Mutating a nanobody against a TfoX N-terminal domain-containing protein

A surface that mixes nonpolar side chains and prolines with lysines and glutamates poses a chemical problem: a binder must cover the greasy patches without stripping water from polar groups it cannot pair. The surface here belongs to a TfoX N-terminal domain-containing protein from Bacillota, possibly one domain of the full chain, and the binder is a 123-residue nanobody. All structures and binding outcomes are computed, and none has been tested by experiment.

Target sequence: MIYVNNKPILLVCDNTAFVKMLPCLAEIMREADTGFPYDGAKQHYVLDIDNAKLSKEVIAILEPVTPLPKPKKKVK

Starting nanobody: QVQLQESGGGLVQAGGSLRLTCALSERVDNLIALGWFRQPPGKEREFVASLILTVDKIHYTDSVKGRFTISRDNAENTLYLQMNSLKTEDTAVYYCAADIYDPNDSDPIHTYWGQGTQVTVSS

Here is the predicted structure of the unmutated complex.
Amino acid sequence: MIYVNNKPILLVCDNTAFVKMLPCLAEIMREADTGFPYDGAKQHYVLDIDNAKLSKEVIAILEPVTPLPKPKKKVK
Amino acid sequence: QVQLQESGGGLVQAGGSLRLTCALSERVDNLIALGWFRQPPGKEREFVASLILTVDKIHYTDSVKGRFTISRDNAENTLYLQMNSLKTEDTAVYYCAADIYDPNDSDPIHTYWGQGTQVTVSS
Repeated sequence: MIYVNNKPILLVCDNTAFVKMLPCLAEIMREADTGFPYDGAKQHYVLDIDNAKLSKEVIAILEPVTPLPKPKKKVK
Repeated sequence: QVQLQESGGGLVQAGGSLRLTCALSERVDNLIALGWFRQPPGKEREFVASLILTVDKIHYTDSVKGRFTISRDNAENTLYLQMNSLKTEDTAVYYCAADIYDPNDSDPIHTYWGQGTQVTVSS
């Protein structure tokens, strides 16, 4: 998992970054490979992390709507 | 749940114009993106245009650039597609879509689709 501002933005499996295949991302991702990050997963776009422009665009789109991870409850 | 309804389709001669409307059934505060797609006869549904709200950017498929304009009226919960200089290859069922964050779901990002509106461009 790749985090931005402490938010889980990109799924990482086997050294490969994946992003959920949202229909409205189709144009910016039109040349991206697709794949399955693990057995039983839905199809995802493969995000080339060396493509800094595309990676920044994807992060900018998803970060505002991605919630912070909830803290664990303290045990008294 | 939000529901999407397209309207404004019809029969038009090549070179003509149509304006498609997509009404959202309720105000949605957590919109990621809105988009238009089309399914030509005997083909798979394809991307036409998107308005990505989280970054305020617009994208078009190459074949419609300069002819189609996507826009939004937030006060009316409405997405538009202005289609000018229509060609016979624009004939399709047009769908609107919304990518929405739902905080009450364990998989919180969902896509909602309209039922489609037919656009037929005759020569």

Numbering runs sequentially along each chain rather than by an antibody scheme. Every mutation is in the binder, and each candidate is built on the running best and compared with it. Initially this is the starting nanobody, which has no reliably modelled position on the target.

Introducing T54K in CDR2 and Y101F in CDR3 gives a predicted decline in binding. One adds a long, positive side chain and the other removes a ring hydroxyl. Neither version docks reliably, so contacts cannot explain the result.

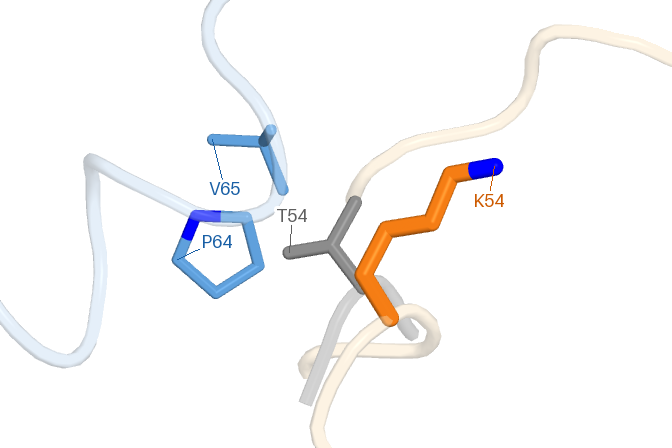
T54K near target P64 and V65, with the old binder laid onto the new pose; close-ups show old side chains in gray, new ones in orange and target residues in blue. Dashes in these pictures mark polar contacts in a single prediction; a bond that most other predictions lack is treated as absent in the text.

The binder with A33L and G35S in CDR1, plus S50G and V55N in CDR2, is predicted to underperform the running best. Bulk and polarity change in both loops, but the placement stays uncertain and no single mutation can be blamed.

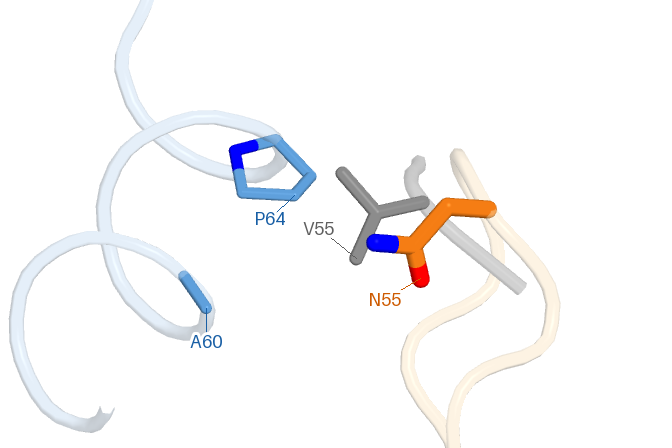
V55N near target A60 and P64, with the old binder laid onto the new pose.

With I32T in CDR1 and S50G, predicted binding suffers. Threonine makes position 32 smaller and more polar, while glycine removes the side chain at 50. There is still no dependable interface to interpret.

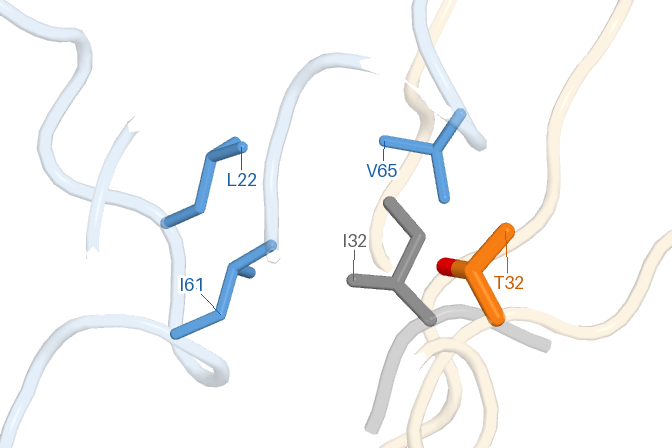
I32T with target L22, I61 and V65.

The pairing of A33I and T54I is expected to bind more loosely than the running best. Both add branched hydrocarbon, yet the extra nonpolar surface does not settle the binder on the target.

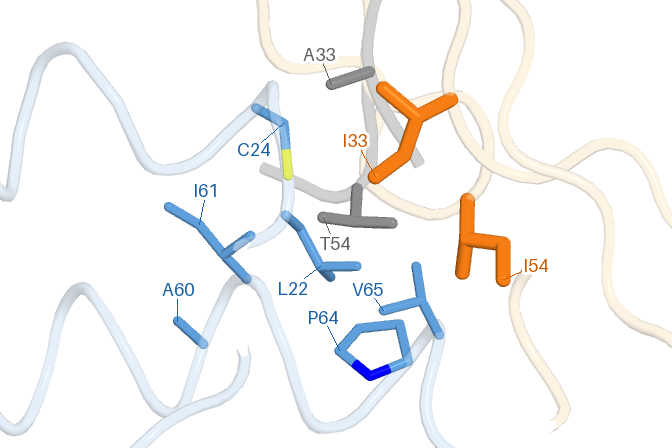
T54I and A33I with target L22, C24, A60, I61, P64 and V65.

Introducing I52L in CDR2 together with Y101D lowers predicted binding. The first moves a side-chain branch and the second trades an aromatic ring for a short acid. The docking remains too uncertain to show why.

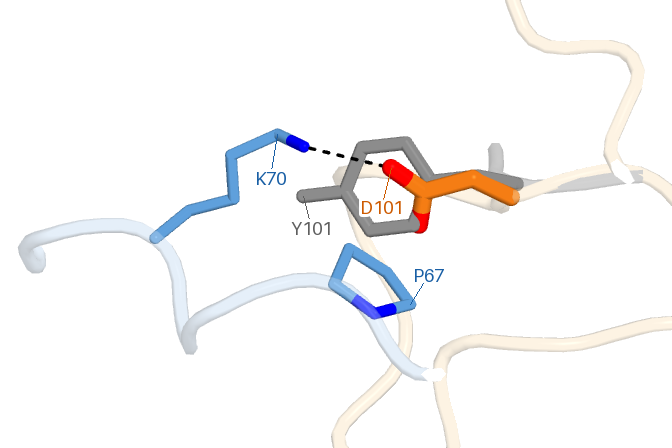
Y101D near target P67 and K70, with the old binder laid onto the new pose.

The binder with Y101R alone is predicted to match the running best, and the mutation is not kept. Since neither version has a settled placement, the tie says little about what this position needs.

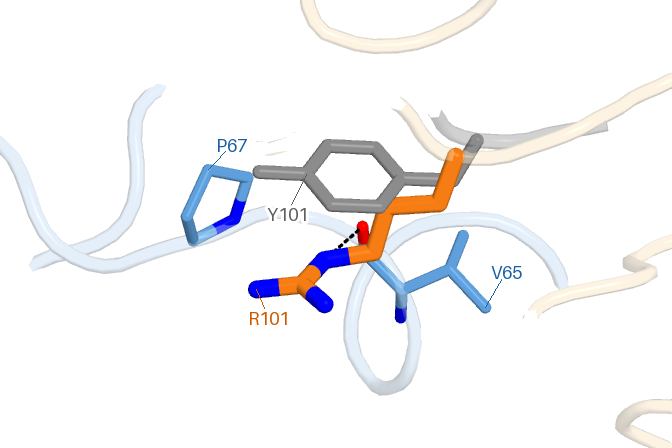
Y101R with target V65 and P67.

With I52V and the CDR3 mutation D99E, computed binding suffers. One side chain loses a carbon and the other gains one, with no trustworthy contacts before or after.

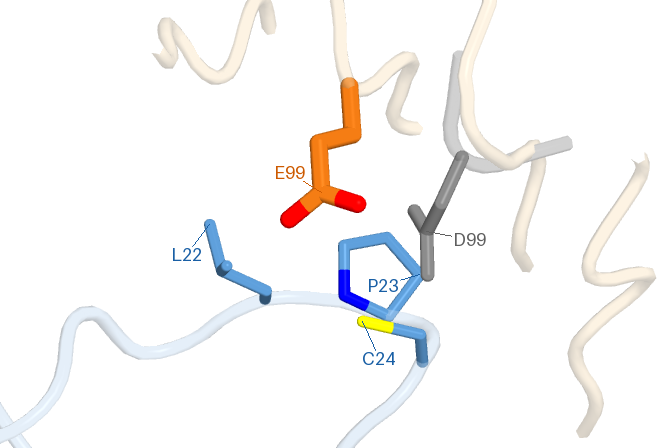
D99E with target L22, P23 and C24.

The combination of I52T and Y101Q is predicted to be looser than the running best. Smaller polar groups replace an aliphatic and an aromatic side chain, and the binder again lacks a well-defined position.

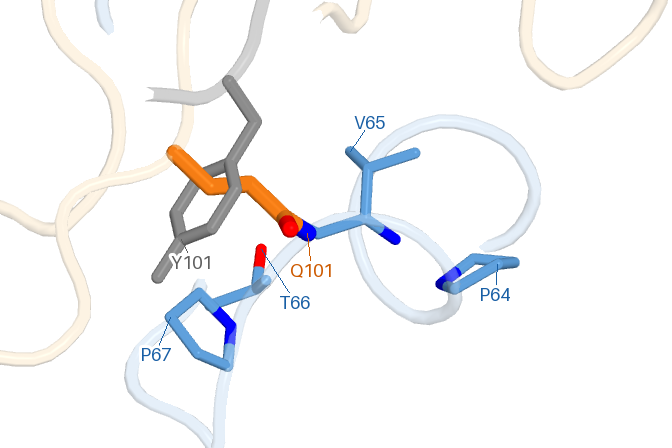
Y101Q with target P64, V65, T66 and P67.

Introducing D107N in CDR3 produces no real shift in predicted binding. The amide keeps roughly the shape of aspartate without its charge, but there is no reliable interface in which to judge it. The starting nanobody remains the running best.

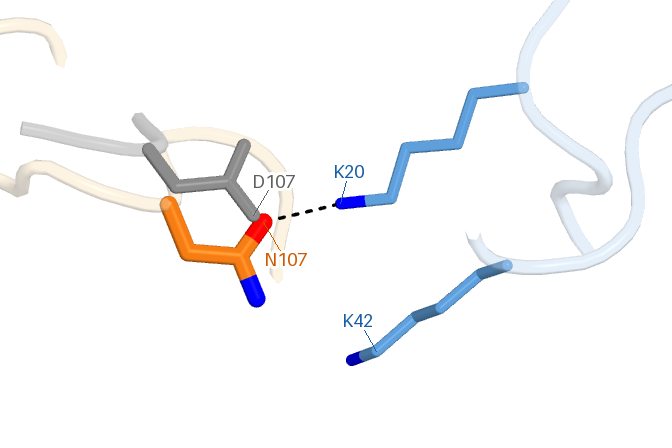
D107N with target K20 and K42.

The binder with A33F and V55T is predicted to outbind the running best, and both mutations are carried forward. A defined complex now appears, with binder F33 resting against target P23 and C24, and binder T55 against target A60 and I61. An aromatic face suits a proline ring, while threonine retains the branched shape of valine and adds a hydroxyl. Earlier candidates with leucine or isoleucine at 33 did not settle, but they carried other mutations, so the credit here belongs to the pair.

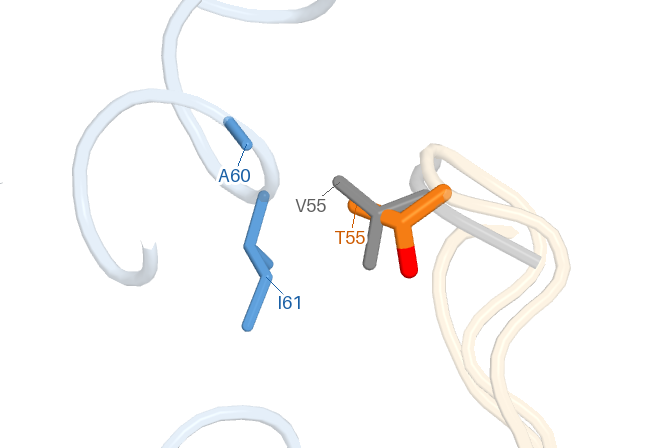
V55T with target A60 and I61.

With D99E, now tried alone, predicted binding suffers severely. Binder D99 lies against target P23 and C24 and hydrogen bonds to the C24 backbone, whereas the glutamate version loses its reliable placement altogether. The charge is unchanged, so the likely cause is length: an extra methylene may push the carboxylate past its partner and crowd the helix.

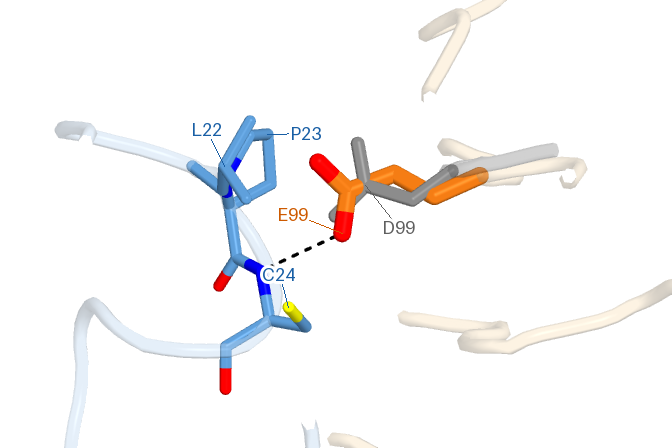
D99E with target L22, P23 and C24.

The D107L candidate is expected to be looser than the running best. Binder D107 forms a salt bridge with target K20, which leucine only grazes. Losing the charge pair probably accounts for the decline. The earlier tie for D107N is compatible with this, since it came before any stable interface.

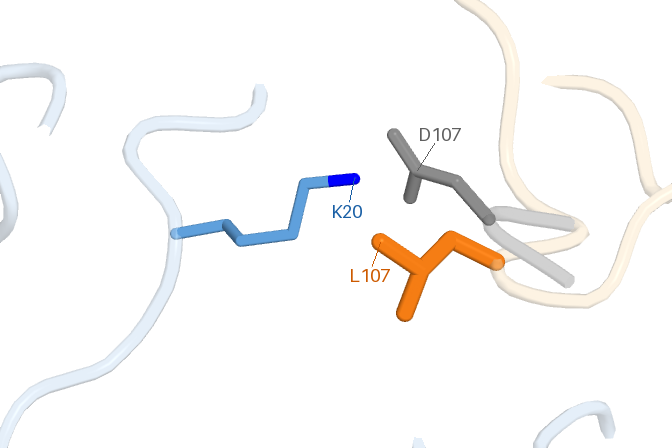
D107L with target K20.

Introducing P103Y and N104Y in CDR3 improves predicted binding, and both are kept. Neither original residue holds a steady contact. Binder Y103 now lies against target P69 and hydrogen bonds through its own backbone to target K7, while binder Y104 meets target P71 and K72. The binder also shifts, gaining hydrogen bonds from its T54 to the target A60 backbone and from its D105 backbone to target K7, and bringing its P108 against that lysine. The rings plausibly suit this proline-rich stretch, although removing a proline also frees the loop, and these effects cannot be separated.

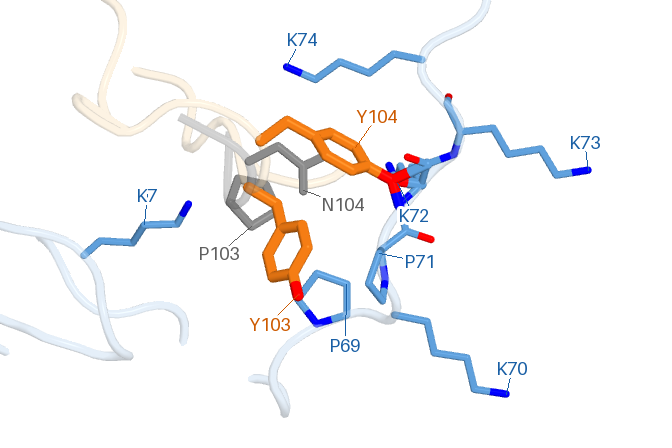
P103Y and N104Y with target K7 and P69 through K74, with the old binder laid onto the new pose.

The binder with I32Y, I52Y, S106I and I109F is predicted to underperform the running best by a wide margin. Beforehand, binder I32 and I52 both touch target C24 and I61, and binder S106 brushes target P8. Binder I109, in CDR3, sits against target L22 and L62, with its backbone hydrogen bonded to target K20. Afterwards no dependable complex remains. Enlarging all these side chains may overfill the interface, but the responsible mutation is unknown.

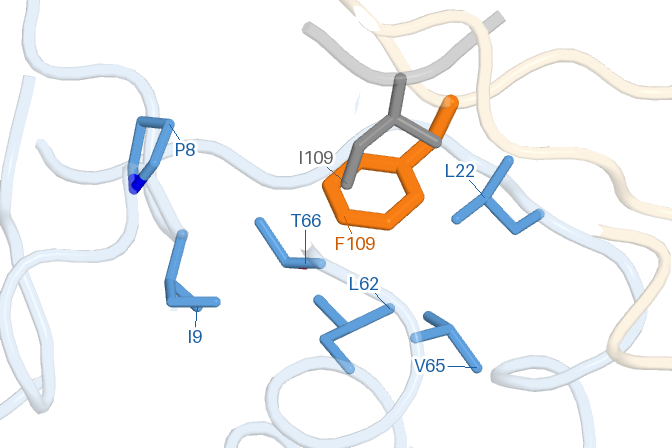
I109F with target P8, I9, L22, L62, V65 and T66.

With I109Y alone, predicted binding improves, and this becomes the running best. Tyrosine preserves the contacts with target L22 and L62 and the backbone hydrogen bond to K20. It also reaches target P8 and hydrogen bonds to the L62 backbone. A ring with a polar tip appears to suit a nonpolar recess edged by exposed backbone. The preceding I109F came with other mutations, so it does not establish that the hydroxyl is essential.

Nearby contacts adjust as well. Binder Y101 moves from target P64 to V65, and binder P108 meets target P8. Binder T54 gains target P64 but loses its bond to A60, and binder I32 leaves target I61.

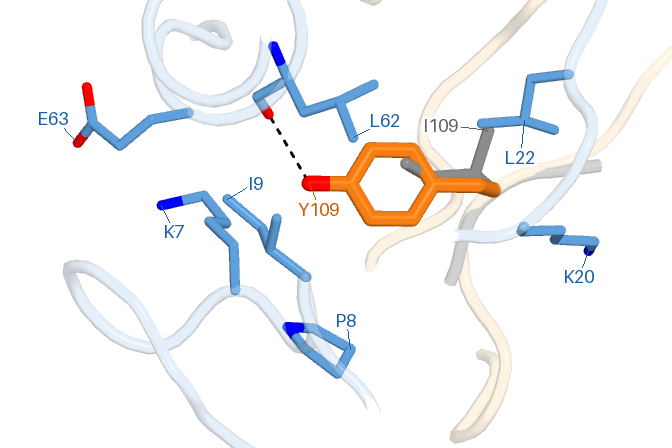
I109Y with target K7, P8, I9, K20, L22, L62 and E63.

The CDR3 set of Y103Q, Y104N, S106P and H110K is expected to be tighter than the running best, and all four are carried forward. In the running best, binder Y103 has come to lie along target V65, P67 and L68, hydrogen bonding to the T66 backbone. Glutamine keeps P67 and L68 and bonds to the L68 backbone instead. Binder Y104 no longer has a steady partner, and the restored asparagine only skims target P71. Binder position 106 loses its faint contact with target P8, and 110 has no lasting contact in either form.

Elsewhere, binder N30 gains a hydrogen bond to the target T66 backbone, binder I32 reaches target V65, and binder Y109 reaches target I9. Proline may stiffen the loop in a favorable shape, but no mutation is isolated.

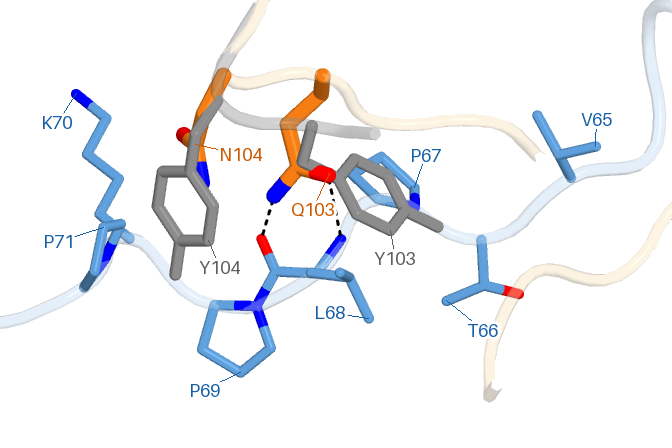
Y103Q and Y104N with target V65 through P71.

Introducing T54I and the CDR3 mutation T111H brings a steep decline in predicted binding. Binder T54 hydrogen bonds to the target I61 backbone and touches I61 and P64, while binder T111 rests on target P23. The mutant no longer docks convincingly. Isoleucine lacks the hydroxyl and histidine may be too large beside the proline, so either could be responsible.

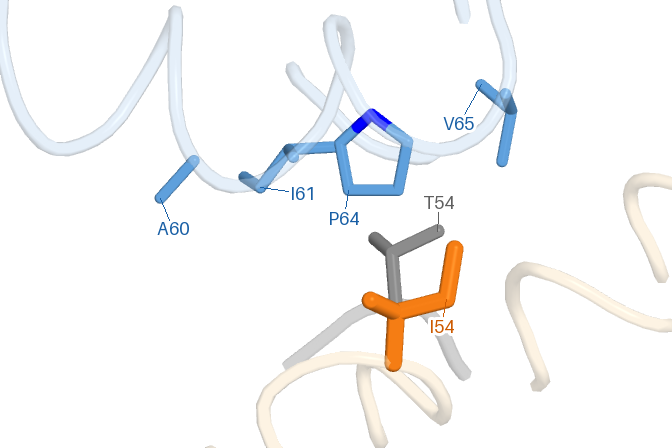
T54I with target A60, I61, P64 and V65.

The binder with H59F in CDR2, plus N104L, D107Y and Y109I, is predicted to fall far short of the running best. Binder F59 keeps histidine's contact with target E27 and adds I28, while binder L104 loses the slight touch on target P71. Binder Y107 gives up the salt bridge to target K20, and I109 retains only target L22, with none of tyrosine's hydrogen bonds. Binder I52 gains target C24, but binder N30, D99 and Y101 lose their links to target T66, L22 and K7, respectively. The single-mutation results at 107 and 109 point to those positions as likely contributors.

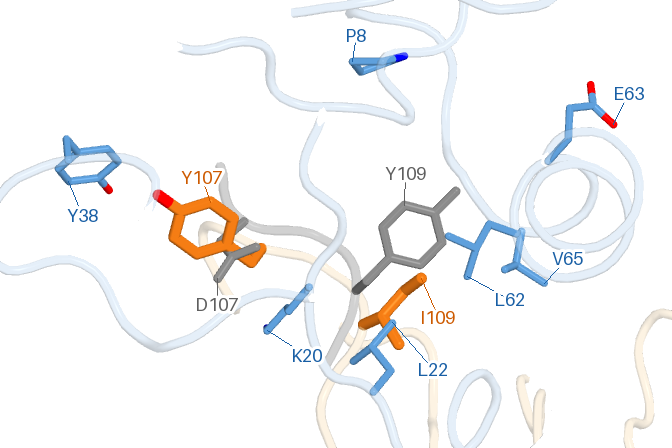
Y109I and D107Y with target P8, K20, L22, Y38, L62, E63 and V65.

With H59N and Q103I, predicted binding is essentially unaffected, and neither is kept. Binder position 59 loses its contact with target E27. Binder I103 still touches target L68 but gives up P67 and the hydrogen bond to the L68 backbone. These contacts seem dispensable, unless the mutations offset one another.

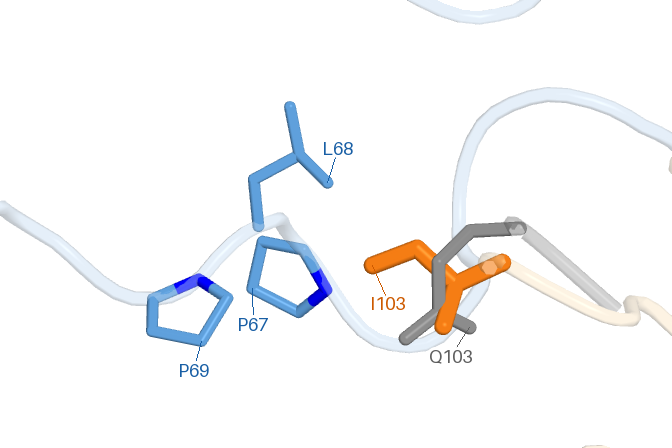
Q103I with target P67, L68 and P69.

The best design overall differs from the start by A33F, V55T, P103Q, S106P, I109Y and H110K, with position 104 back to asparagine. It is predicted to bind far better than the starting nanobody, though its modelled interface is only moderately certain.

Final nanobody: QVQLQESGGGLVQAGGSLRLTCALSERVDNLIFLGWFRQPPGKEREFVASLILTTDKIHYTDSVKGRFTISRDNAENTLYLQMNSLKTEDTAVYYCAADIYDQNDPDPYKTYWGQGTQVTVSS

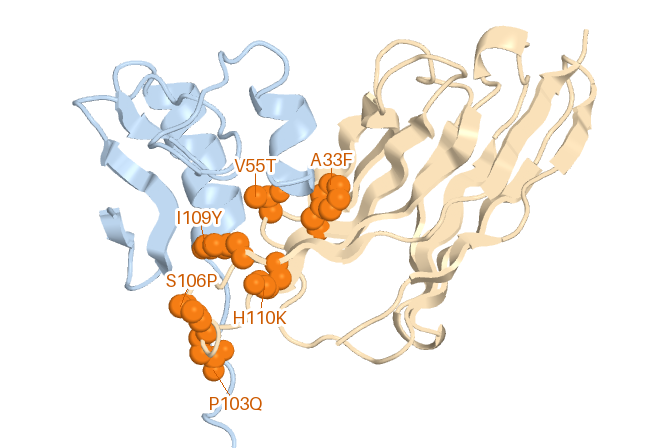
The whole final complex, with the target in pale blue, the binder in pale orange and side chains that differ from the start as orange spheres.

The predictions favor a binder that surrounds target P23 and C24, here using F33, I32, A97 and T111, together with framework F37 and W113. The clearest preferences come from single mutations: a short aspartate at binder 99 for the target C24 backbone, an acid at binder 107 for target K20, and tyrosine at binder 109 to cover target P8, I9, L22 and L62 while bonding to the L62 backbone. With less direct support, they favor compact threonines at binder 54 and 55 and isoleucine at 52, along the target surface from A60 to P64. Binder positions 59, 103 and 104 appear more tolerant. The changes to avoid are lengthening D99, replacing D107 with a nonpolar residue, shrinking Y109 back to isoleucine, and enlarging several closely fitted side chains at once.